The surface covered by this binder was made mostly of loops, where a tryptophan and several aliphatic side chains lay among aspartates and other polar groups. It belonged to a DUF3828 domain-containing protein from Alphaproteobacteria, and the binder was a helical miniprotein of 72 residues.

Target sequence: MTIACAPLLLMPLAAHAAGPETPEAFGQLFCKASVAGDMAEVEANLTPWLAGLIAEARARNAAAERAFPDEKPPLGDGLPWRSWQDYADGCAVGPVTKTADRAGVEIRYSFASSPDANYTDKLVLVPSNDTPSFWQLDDIELIDQTTMRTNLAAALPTSPSN

Starting binder sequence: GEEEEEAEERKREATPEGEEVREEIRRIFEEDGVPPSDMKKTLIMVVARNPKFRNLFSLKQFRRMFKEVAAE

Co-folded model of the target and the binder:
Amino acid sequence: MTIACAPLLLMPLAAHAAGPETPEAFGQLFCKASVAGDMAEVEANLTPWLAGLIAEARARNAAAERAFPDEKPPLGDGLPWRSWQDYADGCAVGPVTKTADRAGVEIRYSFASSPDANYTDKLVLVPSNDTPSFWQLDDIELIDQTTMRTNLAAALPTSPSN
Amino acid sequence: GEEEEEAEERKREATPEGEEVREEIRRIFEEDGVPPSDMKKTLIMVVARNPKFRNLFSLKQFRRMFKEVAAE
Repeated sequence: MTIACAPLLLMPLAAHAAGPETPEAFGQLFCKASVAGDMAEVEANLTPWLAGLIAEARARNAAAERAFPDEKPPLGDGLPWRSWQDYADGCAVGPVTKTADRAGVEIRYSFASSPDANYTDKLVLVPSNDTPSFWQLDDIELIDQTTMRTNLAAALPTSPSN
Repeated sequence: GEEEEEAEERKREATPEGEEVREEIRRIFEEDGVPPSDMKKTLIMVVARNPKFRNLFSLKQFRRMFKEVAAE
């Protein structure tokens, strides 16, 4: 029982597969998740800063649900992975812009029955500090010039004091 | 089913938040001069000015609310 994966399982970095080694591979992973409506594999490949922000947002959302169970929670129908909450029928990886320490990856969403609803978001990727051959998601630039980070902050404002 | 899902969507569109979306669309037509034929530009402006709405409504719901206002 000496599966080569045993020591790697004791260091739980990636639960299922090795991380994406190119920005294009990240884009394909992101598209697959987006069409499937299951972002778990993307969540396994976030920078610590984005992962931390998401964890905080989820904790505050859960607290709001407990405090105000009759109201829609601040995150609504989910995390702001994309400009529109709807799951698209198709997703394609577009142009990649790459510098030494960042990559931008266009994600082109399509709706087969409503092509006029097609739109493009842009991933912001950086190399992993722990495994620099792997890329991690640090932010998403949305169609209105906001980002995933700014939309998380806007969904969870500090309530004003009385 | 689809009928129950659509009923829940319309219920959410009838909330004060849904009315805020419709009011913003009206302002965009009347004050910003965006033609009522330009749904994409209008809806991008709505969410840019009101990021909280992006998490509350789907694009399908935004398109429905847009069409209701454009038909006024």

All structures and binding outcomes here were computed predictions, not measurements. Each design made one replacement in the parent sequence, the best binder found up to that point.

## Design 1: K40F

K40, in the binder's third helix, hydrogen-bonded to the backbone of target residues D116 and N118. Next to the parent sequence, the K40F variant was predicted to bind worse. The ring packed against the target's D116 and A117 but could not donate hydrogen bonds, and the salt bridge from binder R63 to D116 also disappeared. Packing was probably a poor exchange for these polar contacts.

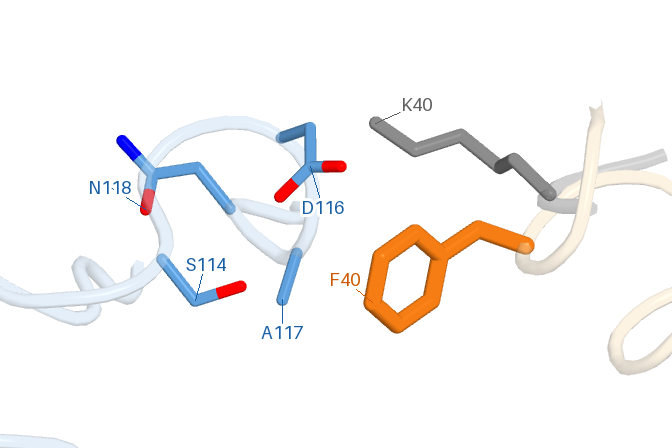
K40F beside target S114, D116, A117 and N118, with the old side chain gray, the new one orange and the target's residues blue. Only one of the repeated predictions is pictured each time, with dashes for its possible hydrogen bonds; the text counts only contacts that most of the models share.

## Design 2: S58T

S58, in a binder loop, only grazed the target's D86. Introducing S58T gave tighter predicted binding. Threonine packed against D86, and binder P51 met target A154, although binder L43 left target W84. The added methyl group may have filled a gap or steadied the loop. S58T entered the parent sequence.

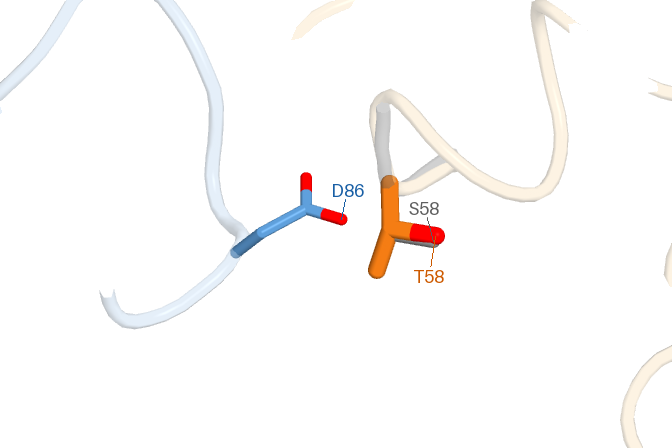
S58T beside target D86.

## Design 3: K40S

In the new parent, binder K40 made only slight contact with target N118. The binder bearing K40S was expected to hold the target less well. Serine found no lasting partner, and binder R54 lost its packing on target L142. Taken with K40F, this suggested that lysine's reach and charge mattered even when its contact was light.

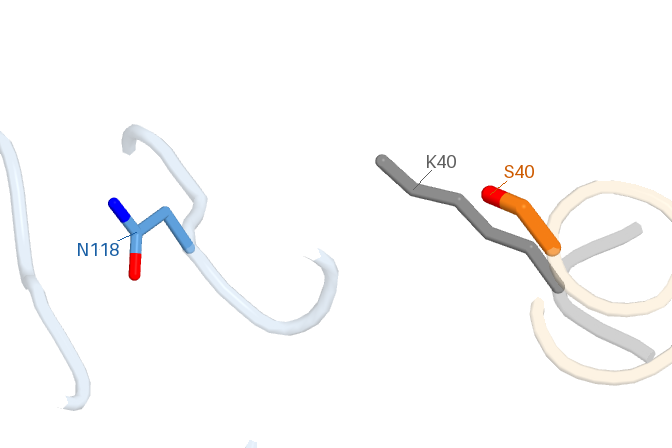
K40S beside target N118.

## Design 4: L59Y

L59, in the binder's fifth helix, packed on target W84 and hydrogen-bonded through its backbone to target D86. L59Y was classed as strongly reducing predicted affinity. The variant could not be placed reliably on the target, leaving no contacts to explain the loss.

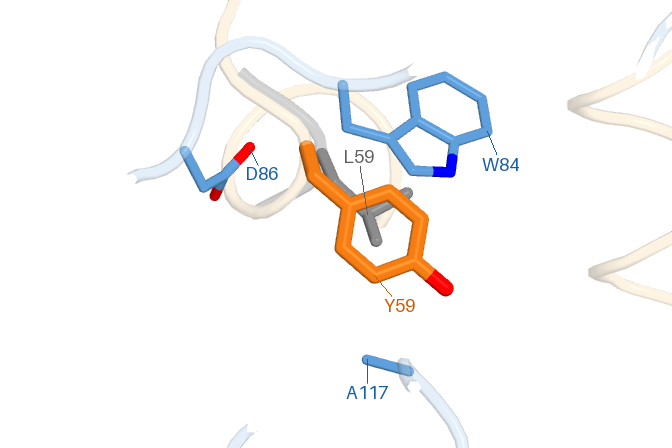
L59Y, laid onto the parent's pose, with target W84, D86 and A117.

## Design 5: L59V

Valine shortened the same binder leucine, which lay against the target's W84 and D86. For the L59V variant, the computed strength of binding shrank sharply. Again no dependable binding mode emerged. Valine's shorter reach may have contributed, but there was no trustworthy geometry to confirm this.

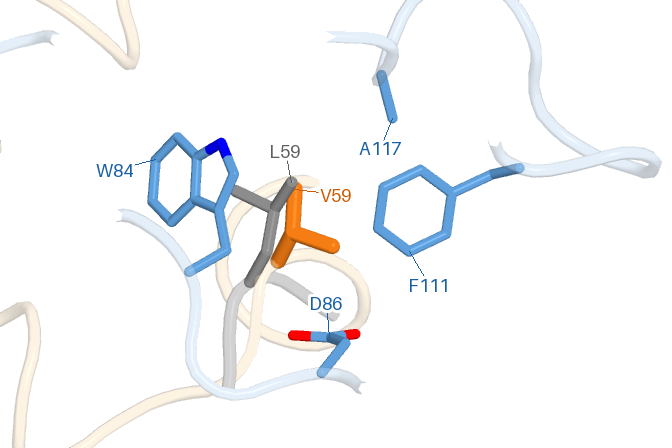
L59V with target W84, D86, F111 and A117.

## Design 6: N55W

N55, in the binder's fourth helix, packed on target L75, hydrogen-bonded to Q85 and shared a backbone hydrogen bond with D77. Between the parent and the N55W variant, neither was clearly the better predicted binder. Tryptophan packed on the target's P80 and Q85, and its backbone bonded to K72 and Q85, but the L75 and D77 contacts were gone. Gains and losses apparently balanced, and asparagine stayed.

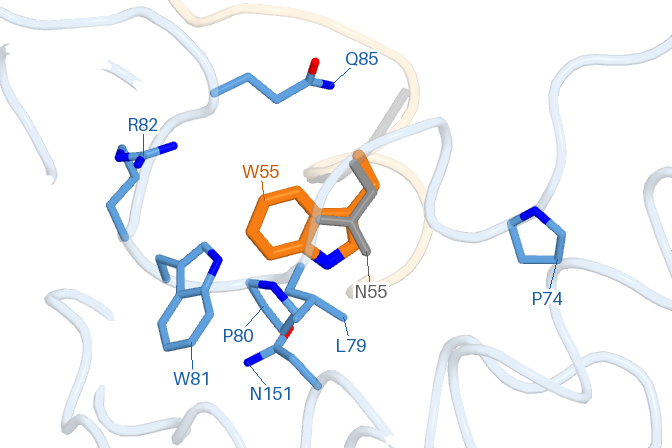
N55W amid target residues including P74, P80, Q85 and N151.

## Design 7: L59M

Methionine offered a flexible, unbranched alternative to binder L59, the partner of target W84 and D86. Compared with the parent, L59M was predicted to bind far worse. It kept the W84 packing and the backbone bond, and also packed on the target's D86, F111 and A117. These contacts did not explain the decline, and touching more residues was evidently no guarantee of improvement.

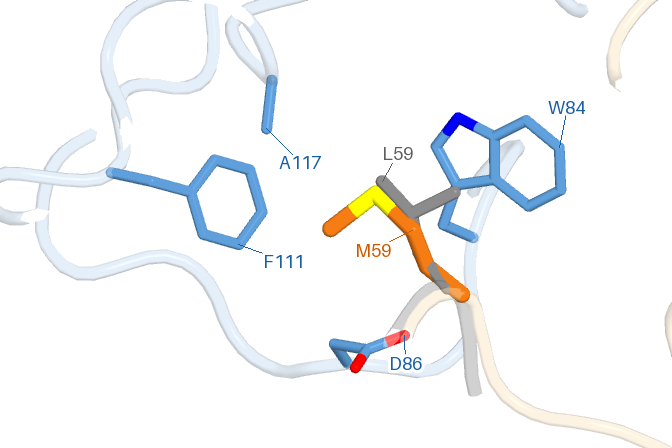
L59M with target W84, D86, F111 and A117.

## Design 8: T58K

Binder T58 rested against the target's D86. With T58K introduced, modelled binding held steady. Lysine also packed on D86 but formed no salt bridge, despite their opposite charges. Modest packing, which threonine and lysine supplied better than serine, seemed to be what counted here. Threonine was retained.

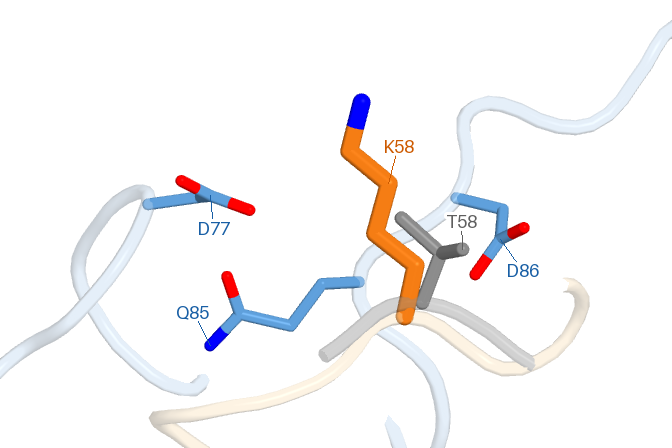
T58K near target D77, Q85 and D86.

## Design 9: R54N

R54, in the binder's fourth helix, formed a salt bridge with target D144 and hydrogen bonds to T146, N151 and the S83 backbone, while packing on S83, L142 and N151. The binder bearing R54N was predicted to attach far more weakly than its parent. It had no credible docked arrangement. A short, neutral amide presumably could not replace a long, charged side chain serving several partners at once.

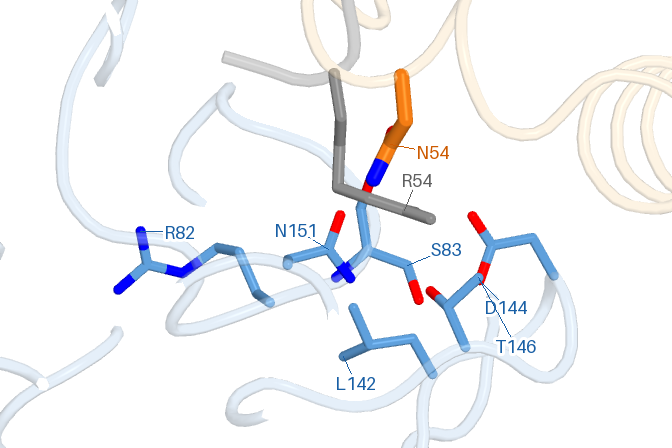
R54N with target residues including S83, L142, D144, T146 and N151.

## Design 10: F62I

F62, in the binder's fifth helix, packed on target W84. F62I was judged affinity-reducing in the prediction. Isoleucine scarcely reached the tryptophan, and although binder L43 regained contact with it, binder R54 lost target L142. The broad aromatic ring probably covered W84 in a way the smaller, branched side chain could not.

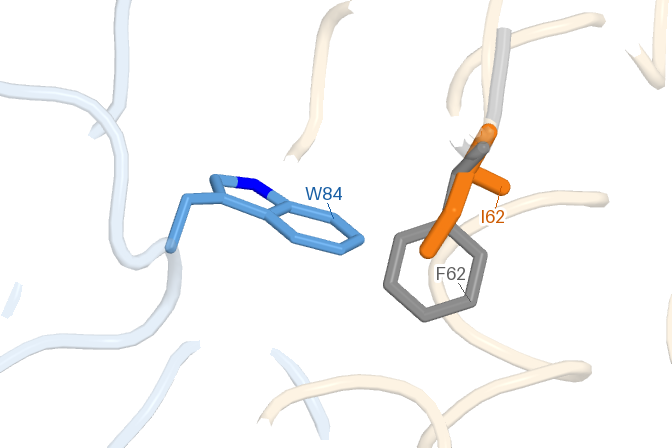
F62I beside target W84.

## Design 11: R63H

R63, also in the binder's fifth helix, formed a salt bridge with target D116. With R63H, the expected strength of binding fell steeply. Histidine merely brushed the target's S114, D116 and A117, while binder P51 and R54 lost their packing on target A154 and L142, respectively. Shorter and largely uncharged, histidine was probably unable to sustain the ion pair.

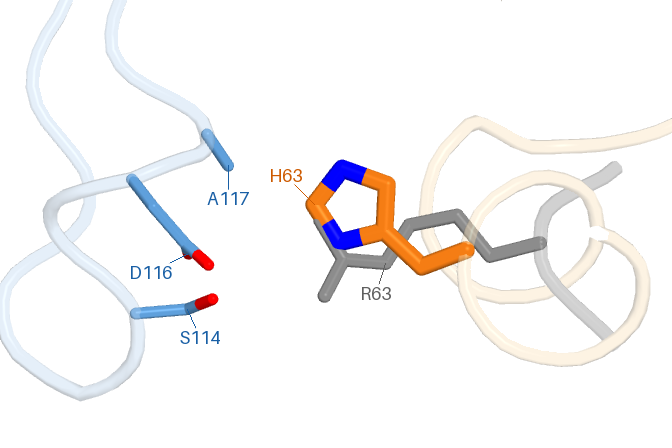
R63H with target S114, D116 and A117.

## Design 12: I44S

I44, in the binder's third helix, packed on the target's I143 and D144. Of the parent and the I44S variant, the parent was the better predicted binder. Serine kept D144 but lost I143, and small packing changes appeared elsewhere. The likely cost was the nonpolar contact between the two isoleucines.

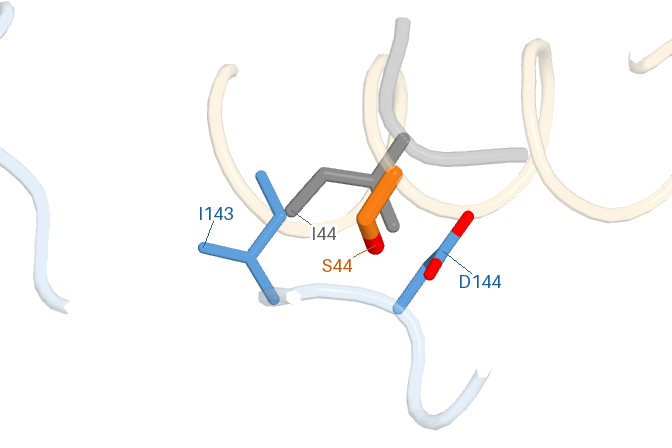
I44S beside target I143 and D144.

## Design 13: L59I

Isoleucine moved the branch point of binder L59, which packed on target W84 and bonded through its backbone to D86. Beside the parent, L59I was computed to bind much worse. It reached the same target residues as methionine had, including F111, while binder P51 lost target A154. The contacts gave no clear explanation, although this parent seemed very sensitive to side-chain shape at position 59.

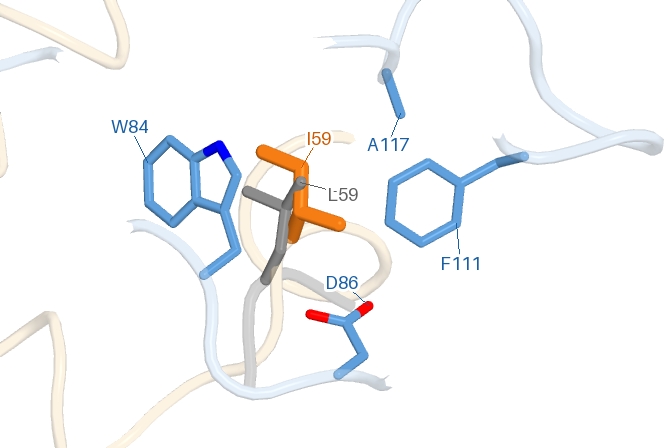
L59I with target W84, D86, F111 and A117.

## Design 14: M39P

M39, in the binder's third helix, had no persistent contact with the target. Introducing M39P led to tighter modelled binding. Proline had no target partner either, so contacts did not account for the gain. Its ring restricts the backbone and may have steadied the binder's local shape. M39P joined S58T in the parent sequence.

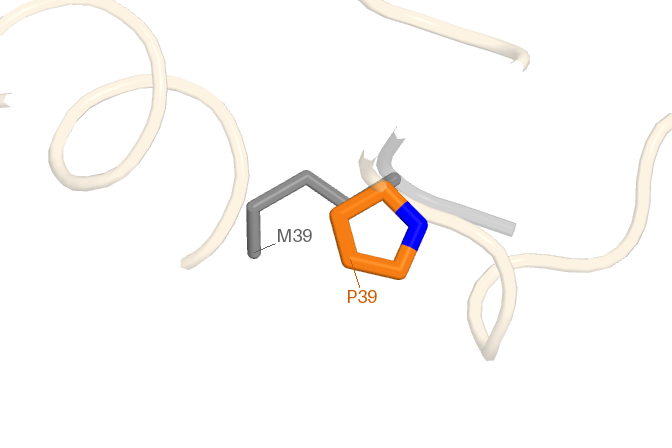
M39P, with no target residue close enough to be drawn.

## Design 15: V47L

V47, in the binder's third helix, packed against target W84 and D144. The binder bearing V47L was predicted to grip the target less well than its parent. Leucine kept both partners, and binder L43 gained contact with W84, so no missing interaction explained the result. The space may simply have suited the more compact valine.

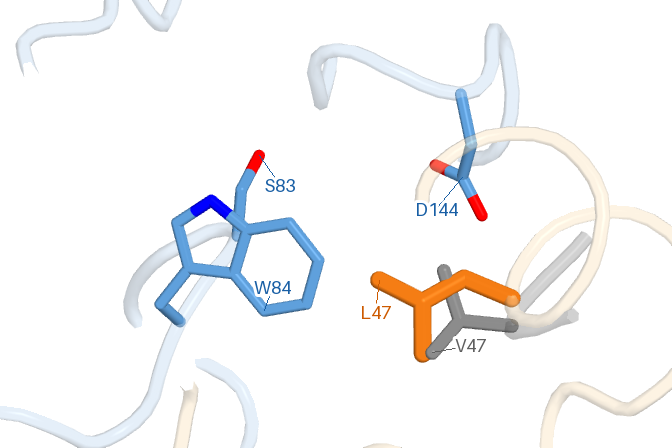
V47L with target S83, W84 and D144.

## Design 16: L59Y

In the parent carrying P39, binder L59 packed on target W84 and A117 and kept its backbone bond to D86. Here L59Y was classed as neutral for predicted affinity. Tyrosine preserved all these contacts, and binder K40 gained a hydrogen bond to the target's D116 backbone. Since the parent differed from that of design 4 only by M39P, the proline may have made the binding mode more tolerant. Tyrosine could evidently fit, but offered no advantage, and leucine stayed.

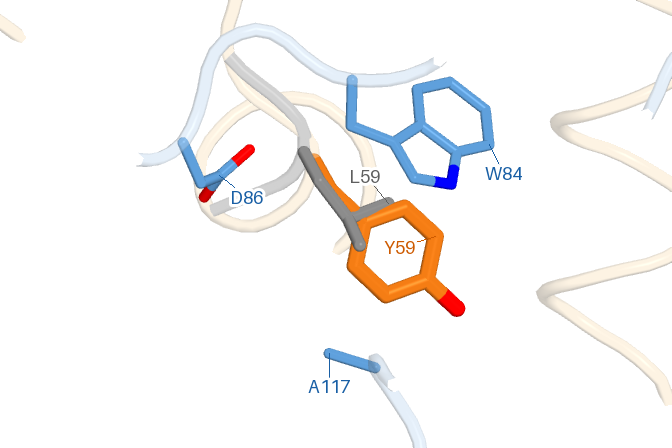
L59Y with target W84, D86 and A117.

## Design 17: R54T

Binder R54 still linked the target's S83, L142, D144, T146 and N151, and its backbone now bonded to Q85. For R54T, the predicted strength of binding dropped greatly. No reliable placement on the target was found. Like asparagine, threonine lacked the length and charge that this network probably required.

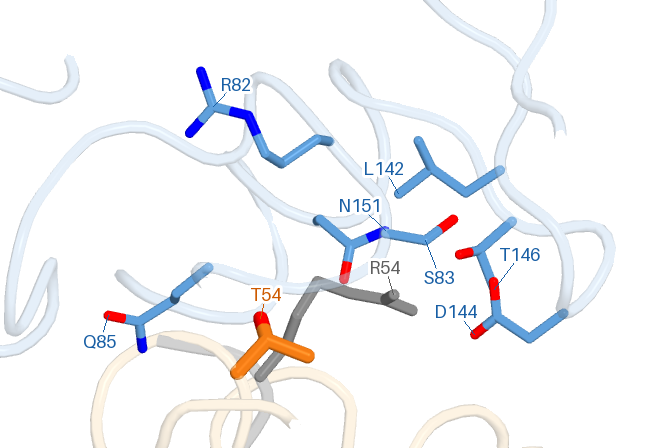
R54T, laid onto the parent's pose, with target residues including S83, Q85, D144, T146 and N151.

## Design 18: N55F

Binder N55 now packed on target L75 and hydrogen-bonded through its backbone to Q85. Of the parent and the N55F variant, the better predicted binder was the variant. Phenylalanine packed on the target's L75, P80, N151 and A155, and exchanged the Q85 bond for a backbone-to-backbone bond with D77. Its ring seemed to suit this largely nonpolar patch, whereas the bulkier tryptophan, tried in an earlier parent, had missed L75 and A155. N55F was carried forward.

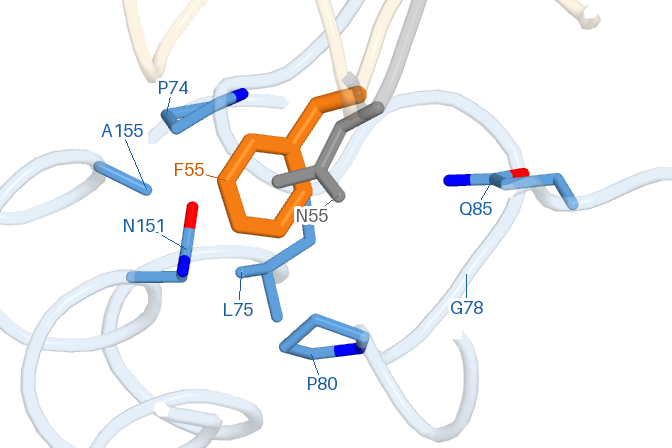
N55F amid target residues including L75, P80, Q85, N151 and A155.

## Design 19: R54N

With F55 beside it, binder R54 retained its salt bridge to target D144 and its hydrogen bonds to S83, Q85, T146 and N151. Next to this parent, R54N was predicted to bind far worse. Once more the complex had no dependable geometry. The improvements elsewhere apparently could not compensate for losing the arginine's network.

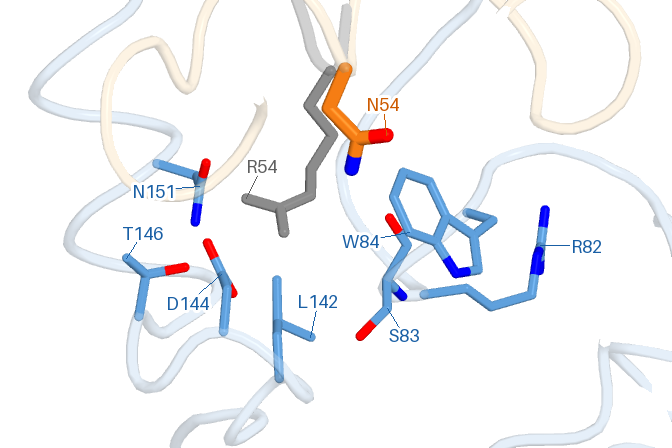
R54N, laid onto the parent's pose, with target residues including S83, L142, D144, T146 and N151.

## What the target favored

The best binder was design 18, which combined M39P, N55F and S58T. It was predicted to bind far better than the starting design, with a confidently modelled interface.

Final binder sequence: GEEEEEAEERKREATPEGEEVREEIRRIFEEDGVPPSDPKKTLIMVVARNPKFRFLFTLKQFRRMFKEVAAE

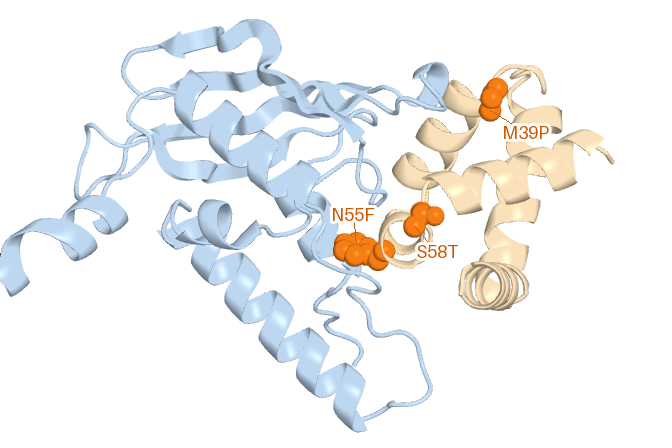
The whole final complex, with the target pale blue, the binder pale orange and the side chains that differ from the start as orange spheres.

The predictions favored long, positively charged side chains at three binder positions. R54 tied target D144 to its polar neighbors, R63 paired with D116, and K40 reached the N118 backbone. Every replacement at these positions lowered predicted binding, most severely at 54 and 63.

Among the nonpolar contacts, the predictions favored fit over bulk. Target W84 was best served by binder V47, L59 and F62, target I143 by binder I44, and the patch formed by target L75, P80 and A155 by binder F55. Position 58 needed only modest packing against target D86, from threonine or lysine, and proline at 39 helped without any steady target contact.

The changes to avoid, by these predictions, were removing those positive charges, shrinking binder I44 or F62, and enlarging V47. Leucine remained the safest choice at 59, where even similar aliphatic residues were costly in the parent tested and tyrosine was tolerated only once P39 was present.